Engineer: The target is the ribonuclease P protein component from Candidatus Saccharibacteria.
Target sequence: MITRAHRFHGHGSLNYVYRHGRTVRGPLMSLRYCPNTRRETYRMAVVVSKKVNKSAVVRNRIRRRVFEAARLLEDSIQAPHDLVFTVFTETVADLPSADITRAVRAQLQQAGVVPSVRQS
Starting binder sequence: NEFRKALKDSDSLFEVIIDVEVEVRMALNKLENSGGGNERKIRKLSRLLDRVDRIMEEYGEYADSGDEEALEEILEELKDIVDERERVVNS

The predicted pose of the binder on its target:
Amino acid sequence: MITRAHRFHGHGSLNYVYRHGRTVRGPLMSLRYCPNTRRETYRMAVVVSKKVNKSAVVRNRIRRRVFEAARLLEDSIQAPHDLVFTVFTETVADLPSADITRAVRAQLQQAGVVPSVRQS
Amino acid sequence: NEFRKALKDSDSLFEVIIDVEVEVRMALNKLENSGGGNERKIRKLSRLLDRVDRIMEEYGEYADSGDEEALEEILEELKDIVDERERVVNS
Repeated sequence: MITRAHRFHGHGSLNYVYRHGRTVRGPLMSLRYCPNTRRETYRMAVVVSKKVNKSAVVRNRIRRRVFEAARLLEDSIQAPHDLVFTVFTETVADLPSADITRAVRAQLQQAGVVPSVRQS
Repeated sequence: NEFRKALKDSDSLFEVIIDVEVEVRMALNKLENSGGGNERKIRKLSRLLDRVDRIMEEYGEYADSGDEEALEEILEELKDIVDERERVVNS
């Protein structure tokens, strides 16, 4: 799980990303992102609505699994960004972790937040 | 209306927009996982997601300006999206 320095909460910070960020859609979640040059490292939030699952335990499991996937990729995050993942399927609670990491990597690559395989 | 009452709790418009996006995404995901034969419904729900993206941009402009006309447009569009999602799901 990523450290507290890489997590953010509060609607004000999320609002900024939703106002000024760009969106990458995906099959499990959407990513909104924007550069944050006022910080030295990335920040991340994972939003899981009660509409996805009524159980707070399940929603927290989903958040934890997405945060862990991002932690595995954090050395590849080249510049400070604010990142918001919005999950819209409960299957993330039980998918193989490799599938979650693959989805997160693909979205971060498409956003230009992490490098693609053949950067030139 | 119900959306306006939710807005009294600060940041509520942001959460309402996210909940609408999630509901459309959940419906779309269910149809995509049910096999073939839902192409028309999938296209309709996908267009609703495009409308949600535009609402999020309008929300950003509203948050900058405090323009009440922009707020009312967002609320009307959210209602239309919810109604259309319901029609697609029940058709």
All the structures here are computed, and the effect of each sequence change is inferred from how a structure prediction model rates the interface; nothing is measured.

Engineer: The first candidate is Glu21Tyr/Arg25Lys, both on the binder's second helix. Glu21 just reaches the target's Ser30. The binder's Arg25 lies against the target's Phe88 and its Arg25, a like charge. Keep or toss, on predicted binding?

Analyst: Keep; predicted binding improves, and both substitutions join the working design. Tyr21 now hydrogen-bonds to the target's Ser30 and lies against Phe88, while Lys25 rests on Phe88 alone. A likely reason is the added aromatic contact, though the pair can't be separated.

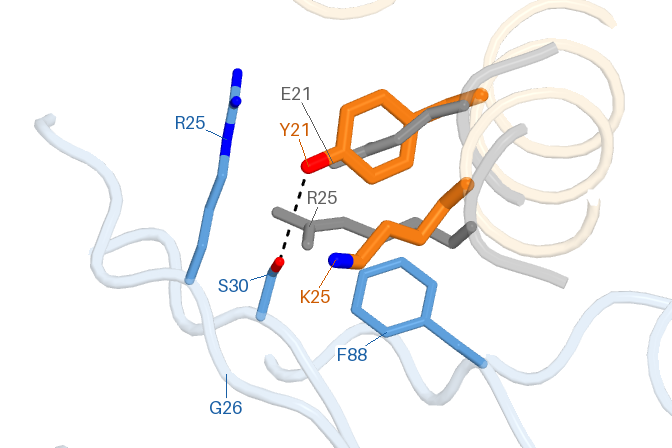
Glu21Tyr and Arg25Lys near the target's Arg25, Ser30 and Phe88, with old side chains in gray, new ones in orange and target residues in blue. Each close-up shows one of several predicted models, with close polar atoms joined by dashes; some don't hold up in repeat predictions, and the text doesn't count them.

Engineer: Next is Phe14Tyr/Asp19Gly, also on helix 2. Phe14 sits on the target's Tyr18 and Val47; Asp19 hydrogen-bonds to Ser49 and contacts Lys51. Is this variant predicted to be a weaker or stronger partner for the target?

Analyst: Weaker, by the prediction, so the working design stays as it was. The model doesn't settle on a clear docking, so the new contacts can't be read. Glycine has no side chain to replace the aspartate's hydrogen bond, which may contribute; the tyrosine's share is unknown.

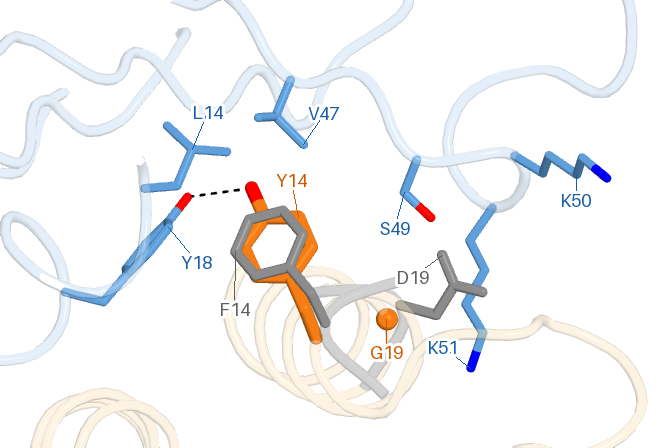
Phe14Tyr and Asp19Gly, with the target's Tyr18, Val47, Ser49 and Lys51 among the residues drawn.

Engineer: Take Asp19Ala/Glu23Arg. Asp19 has the same contacts with the target's Ser49 and Lys51, and Glu23, one turn along, forms a salt bridge with Lys51. Which direction does predicted binding move?

Analyst: Downward, so neither substitution is kept. Ala19 only grazes Ser49 and Lys51, and Arg23 still contacts Lys51 but now brings a like charge to it. Losing negative charge beside a lysine probably hurts, though the two changes can't be weighed separately.

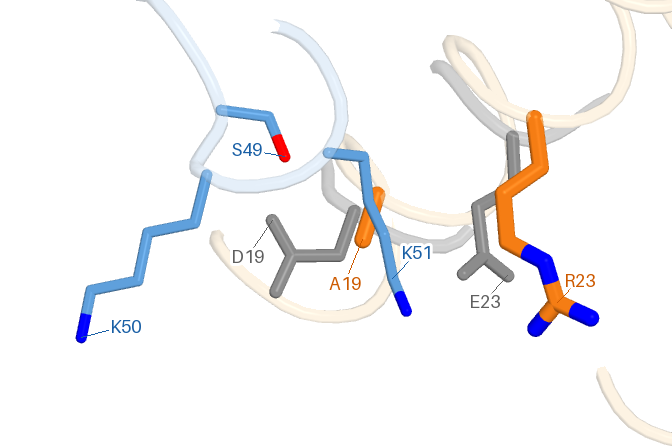
Asp19Ala and Glu23Arg beside the target's Ser49, Lys50 and Lys51.

Engineer: Then Ser10Phe/Asp53Ser. Ser10, in a loop, has no steady contact with the target. Asp53, on helix 3, forms a salt bridge with the target's Arg25. Is the candidate predicted to bind worse than the working design?

Analyst: Yes, worse, and the working design is unchanged. Phe10 gains contact with the target's His11, but Ser53 has no steady partner. The lost salt bridge is a plausible cause, since serine carries no charge to offer Arg25.

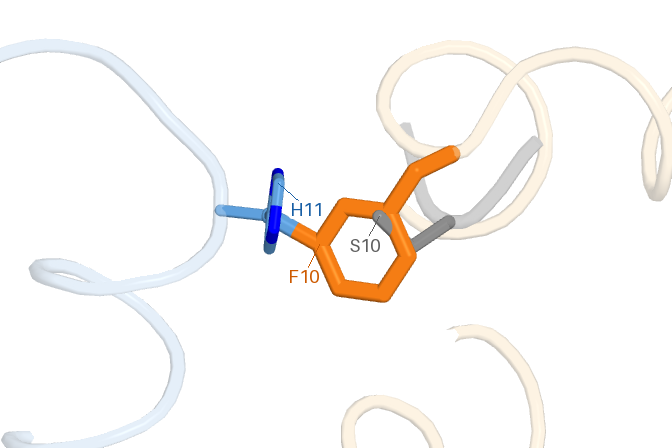
Ser10Phe near the target's His11.

Engineer: Gly60Ala/Glu61Trp is on helix 3. Gly60 comes only marginally close to the target's Asn15 and Arg19, and Glu61 lies against Arg19. Keep or toss, on predicted binding?

Analyst: Keep; binding is predicted to improve, and both go into the working design. Ala60 now contacts Asn15 and Tyr18, and its backbone hydrogen-bonds to Arg19. Trp61 covers Arg19 and His20. The larger contact surface may be what helps, but the credit is shared.

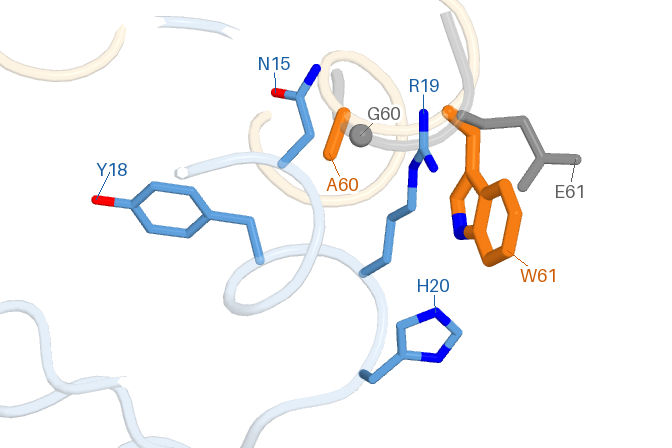
Gly60Ala and Glu61Trp near the target's Asn15, Tyr18, Arg19 and His20.

Engineer: Now Ser10Leu/Met26Tyr. Ser10 still touches nothing steadily, and Met26, on helix 2, has slight contact with the target's Lys51 and Phe88. Does the prediction make this a weaker or stronger partner?

Analyst: Weaker, it appears, so the working design stands. Leu10 reaches the target's His11, but Tyr26 loses steady contact. Elsewhere, Ala60's backbone hydrogen bond to Arg19 disappears. Tyrosine's bulk may fit poorly at 26, but that is only a guess.

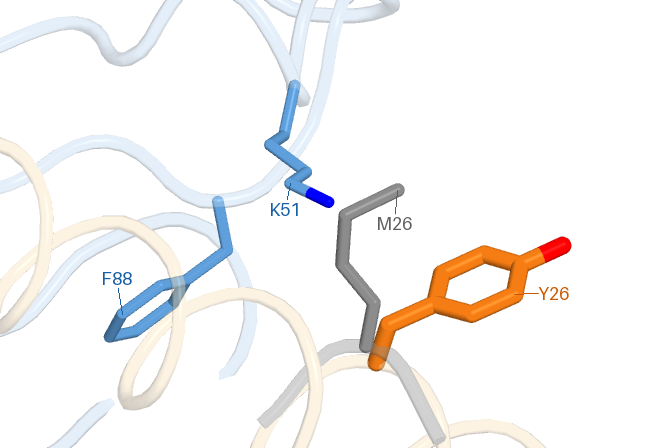
Met26Tyr near the target's Lys51 and Phe88.

Engineer: Asp53Asn/Tyr59Trp changes two helix 3 positions. Asp53 holds its salt bridge with the target's Arg25, and Tyr59 comes just within reach of Asn15. Which way does predicted binding go?

Analyst: Downward; neither is carried forward. Trp59 makes fuller contact with Asn15 and Tyr18, yet Asn53 barely meets Arg25. Asparagine is close to aspartate in size but uncharged, so the missing charge is the likelier culprit.

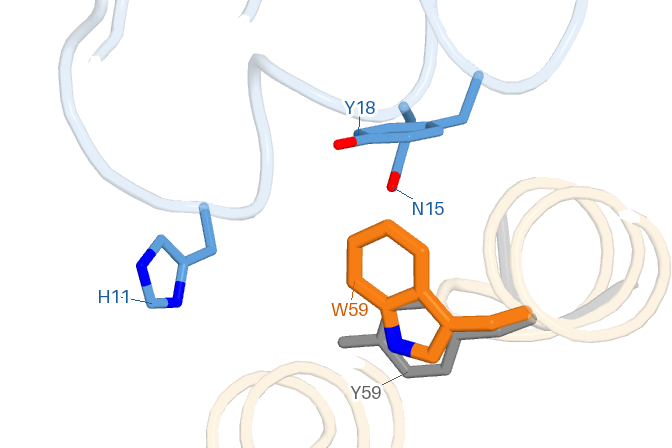
Tyr59Trp near the target's His11, Asn15 and Tyr18.

Engineer: Consider Phe14Leu/Met56Phe. Phe14 contacts the target's His11, Leu14 and Tyr18; Met56, on helix 3, also sits on Tyr18. Is the candidate worse than the working design, by prediction?

Analyst: Yes, far worse, and the working design doesn't change. The binder's Leu14 keeps the target's Leu14 and Tyr18 but loses His11, while Phe56 stays on Tyr18. Asp19 also loses contact with Lys51. Leucine offers no aromatic ring, which may matter here, but these modest changes don't fully explain so large a drop.

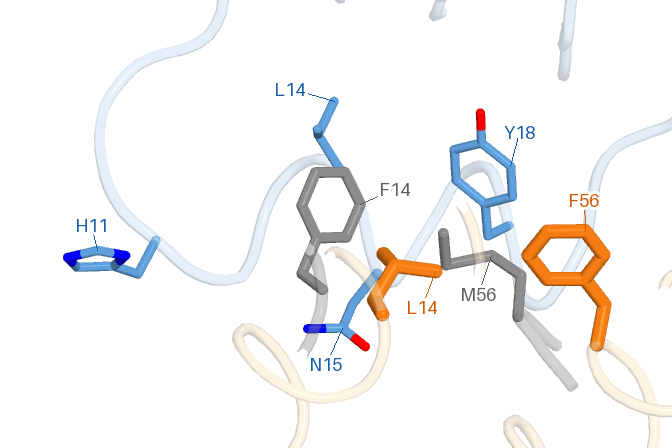
Phe14Leu and Met56Phe near the target's His11, Leu14, Asn15 and Tyr18.

Engineer: Phe14Ala/Ala60Gln next. Phe14 has the same three partners, and Ala60 contacts the target's Asn15 and Tyr18, with its backbone hydrogen-bonded to Arg19. Keep or toss, on predicted binding?

Analyst: Toss; predicted binding worsens greatly. No clear docking emerges, so there are no new contacts to compare. Alanine is much smaller than phenylalanine and would leave much of that contact unfilled, a probable factor, but glutamine's part remains open.

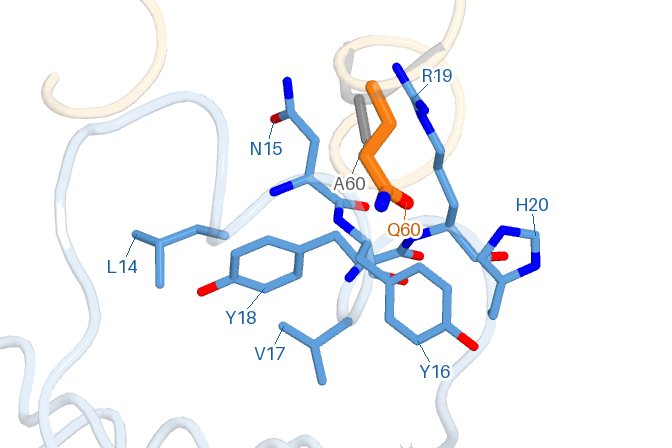
Ala60Gln, with the variant laid onto the earlier design's pose, near the target's Asn15, Tyr18 and Arg19.

Engineer: Val24Ala/Met56Leu pairs a helix 2 residue that has no steady target contact, Val24, with Met56, which rests on the target's Tyr18. Is it predicted to be a weaker or stronger partner?

Analyst: Stronger, by the prediction; both substitutions enter the working design. Ala24 still touches nothing steadily, and Leu56 still lies on Tyr18. Leu49's backbone gains a hydrogen bond to the target's Arg25, but Tyr21 loses its bond to Ser30 and Glu57 a salt bridge with Arg32. The contacts don't explain the gain.

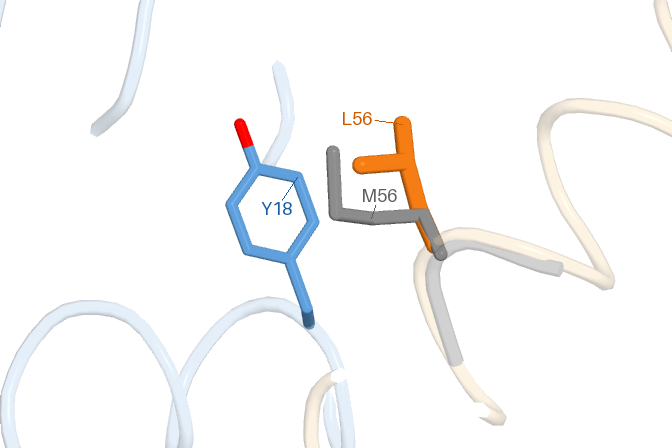
Met56Leu beside the target's Tyr18.

Engineer: What about Phe14Tyr/Asp19Glu? Phe14 contacts the target's Tyr18 in the current model, and Asp19 has its hydrogen bond to Ser49 and contact with Lys51. Which direction does predicted binding move?

Analyst: Sharply downward, leaving the working design alone. The binder docks differently: Tyr14 lies on the target's Arg7, its side chain hydrogen-bonding to Phe8's backbone, and Glu19 forms a salt bridge with Arg63. Those are sound contacts in the wrong neighborhood for comparison, so they can't show which substitution matters.

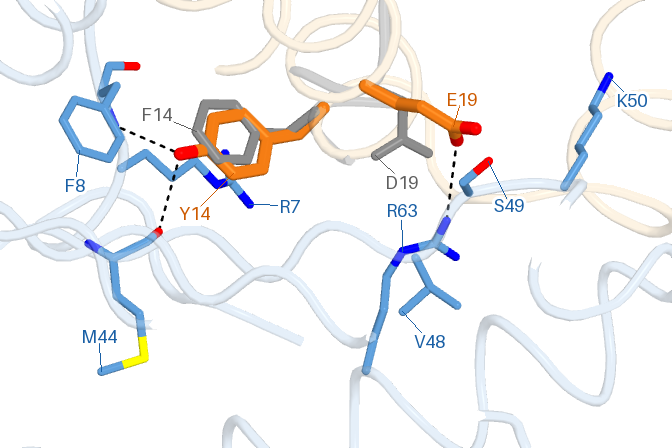
Phe14Tyr and Asp19Glu, with the old binder laid onto the new pose, near the target's Arg7, Phe8, Ser49 and Arg63.

Engineer: Val22Met/Trp61Gly follows. Val22, on helix 2, contacts the target's Ser49, and Trp61 covers Arg19 and His20. Does the prediction put it below the working design?

Analyst: Yes, far below, so both are dropped. The docking is unclear again. Glycine can't supply the tryptophan's broad contact, which may contribute, but methionine's effect is hidden behind it.

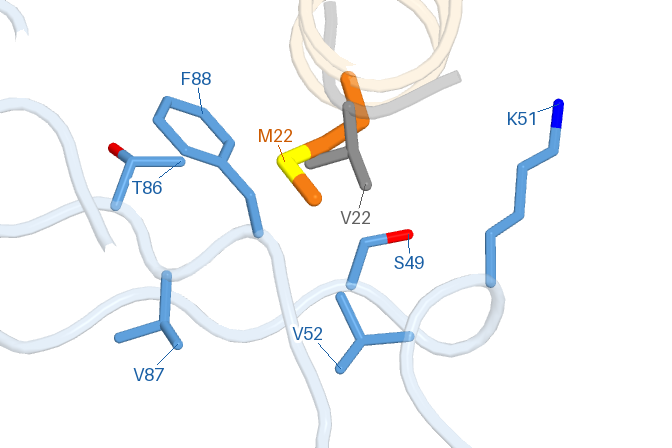
Val22Met, with the target's Ser49, Val52, Val87 and Phe88 among the residues drawn.

Engineer: Asp19Glu/Asp53Ala touches two acidic positions. Asp19 bonds to the target's Ser49 and contacts Lys51; Asp53 forms the salt bridge with Arg25. Keep or toss, on predicted binding?

Analyst: Toss; binding is predicted to be far worse. With no clear docking, the new contacts are unknown. Alanine removes the charge that pairs with Arg25, a reasonable suspect. Glutamate keeps its charge but is longer, and its effect can't be isolated.

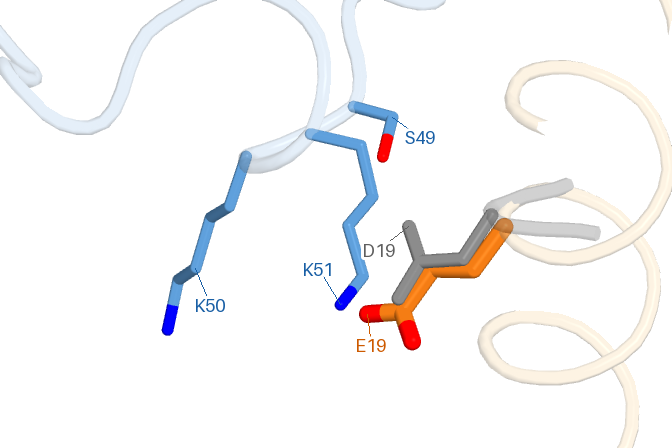
Asp19Glu near the target's Ser49, Lys50 and Lys51.

Engineer: Now Lys25Met/Asp53Glu. The binder's Lys25 rests on the target's Phe88, and Asp53 still pairs with the target's Arg25. Would this be a weaker or stronger partner, by prediction?

Analyst: Stronger, it appears, and both substitutions are carried forward. Met25 contacts Arg25 and Phe88, and Glu53 keeps the salt bridge while also touching Thr23. Val22 and Met26 now reach Phe88 too. An uncharged, greasy side chain probably suits Phe88 better than lysine, though glutamate may share the credit.

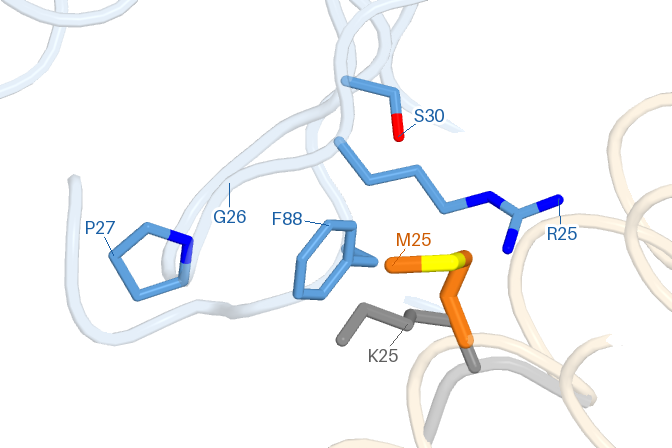
Lys25Met near the target's Arg25, Ser30 and Phe88.

Engineer: Asn29Arg/Trp61Glu comes next. Asn29, on helix 2, has only light contact with the target's Pro27 and Phe88; Trp61 covers Arg19 and His20. Which direction does predicted binding move?

Analyst: Nowhere; it stays about flat, and the working design is kept as it was. Arg29's side chain hydrogen-bonds to Gly26's backbone and lies on Pro27 and Phe88. Glu61 keeps Arg19 but gives up His20. Gains at 29 may offset losses at 61.

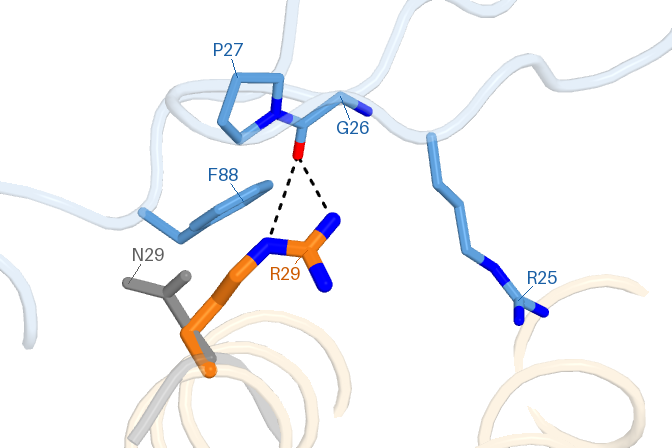
Asn29Arg near the target's Arg25, Gly26, Pro27 and Phe88.

Engineer: Met26Arg/Ala63Thr: Met26 contacts the target's Phe88, and Ala63, on helix 3, touches nothing steadily. Is the candidate predicted to be worse than the working design?

Analyst: No, they're comparable, so the working design isn't replaced. Arg26's side chain hydrogen-bonds to the backbones of Lys51, Val52 and Phe88, and Thr63 bonds to Asn15. However, Glu23 loses its salt bridge with Lys51. The new bonds perhaps just compensate for that loss.

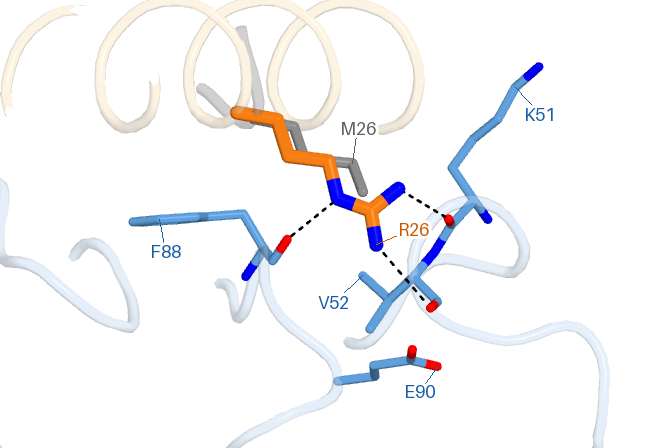
Met26Arg near the target's Lys51, Val52, Phe88 and Glu90.

Engineer: Phe14Tyr/Leu56Gly returns to the site around the target's Tyr18. Phe14 contacts Leu14 and Tyr18, and Leu56 contacts Tyr18. Keep or toss, on predicted binding?

Analyst: Toss; predicted binding worsens. Tyr14 actually gains partners, contacting the target's His11, Leu14, Asn15 and Tyr18 and hydrogen-bonding to Asn15. Gly56 scarcely meets Tyr18, so the lost leucine side chain is the more likely problem.

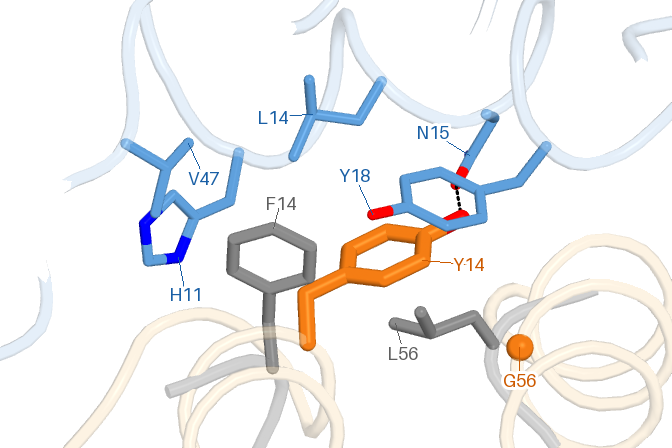
Phe14Tyr and Leu56Gly near the target's His11, Leu14, Asn15 and Tyr18.

Engineer: Glu23Asp/Glu57Ile alters two more acids. Glu23 forms its salt bridge with the target's Lys51, and Glu57, on helix 3, lies against Arg19. Is a weaker or stronger partner predicted?

Analyst: Weaker, it appears; the working design stays. Asp23 keeps both the contact and the salt bridge with Lys51. Ile57 only skims Tyr18, Arg19 and Arg32. Replacing an acid with a greasy residue near two arginines is the likelier cause.

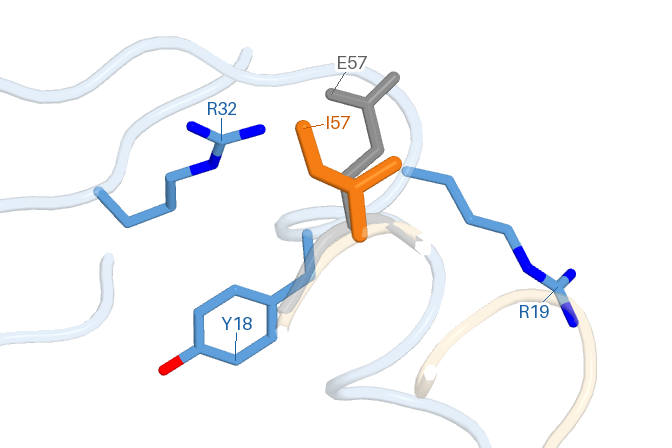
Glu57Ile near the target's Tyr18, Arg19 and Arg32.

Engineer: Then Leu49Pro/Ala60Arg, both on helix 3. Leu49 lies on the target's Arg25; Ala60 contacts Asn15 and Tyr18, and its backbone bonds to Arg19. Which way does predicted binding go?

Analyst: Neither way; it is about the same, and neither substitution is adopted. Pro49 still lies on Arg25. Arg60 keeps Asn15 but loses Tyr18 and the backbone bond to Arg19, while Met26 gains contact with Lys51 and Val52. Those shifts may roughly cancel.

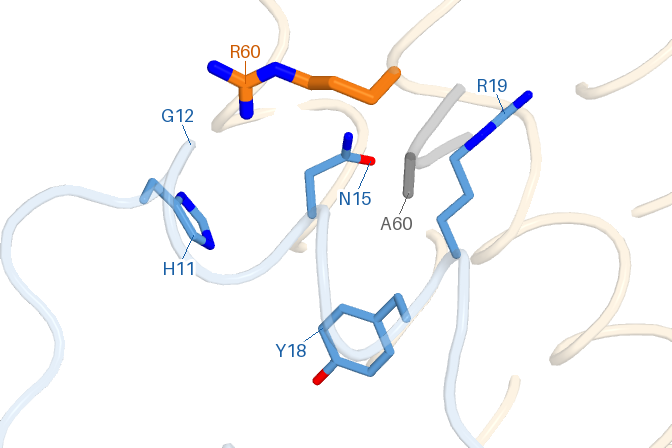
Ala60Arg near the target's His11, Asn15, Tyr18 and Arg19.

Engineer: Which design finishes as the overall best?

Analyst: The one formed by Lys25Met/Asp53Glu, predicted to be far better than the start. Relative to the starting sequence it carries Glu21Tyr, Val24Ala, Arg25Met, Asp53Glu, Met56Leu, Gly60Ala and Glu61Trp.
Final binder sequence: NEFRKALKDSDSLFEVIIDVYVEAMMALNKLENSGGGNERKIRKLSRLLDRVERILEEYAWYADSGDEEALEEILEELKDIVDERERVVNS

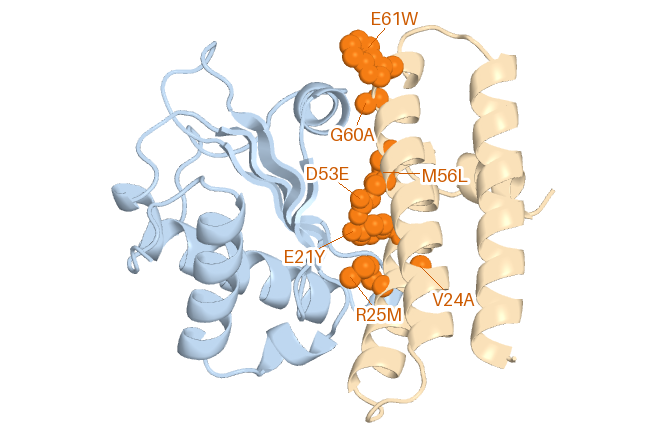
The whole final complex, with the target in pale blue, the binder in pale orange and the side chains that differ from the start as orange spheres.

Engineer: So what does this target want from a binder?

Analyst: The predictions favor acids facing its basic residues and greasy or aromatic side chains between them. At 53, an acid should pair with the target's Arg25: aspartate and glutamate both serve, while serine, asparagine and alanine all appear in losing pairs. At 19, keep aspartate for Ser49 and Lys51; glycine, alanine and even glutamate fare badly, always alongside another change. At 23, keep an acid for Lys51 and avoid arginine.

Around the target's Tyr18, phenylalanine at 14 is the safest choice, since tyrosine, leucine and alanine all sit in losing pairs. Position 56 favors leucine or methionine over glycine, with phenylalanine doubtful. Near Phe88, methionine at 25 and tyrosine at 21 look favorable, though each arrived with a partner.

Some positions are more forgiving. Alanine at 60 works, and arginine there is tolerated in a pair that comes out level. Tryptophan at 61 arrived in a winning pair, yet glutamate there also comes out level alongside Asn29Arg, so its value is uncertain. Above all, avoid giving up an acid that faces a lysine or arginine, and don't count on extra contacts alone: several losing candidates gained some.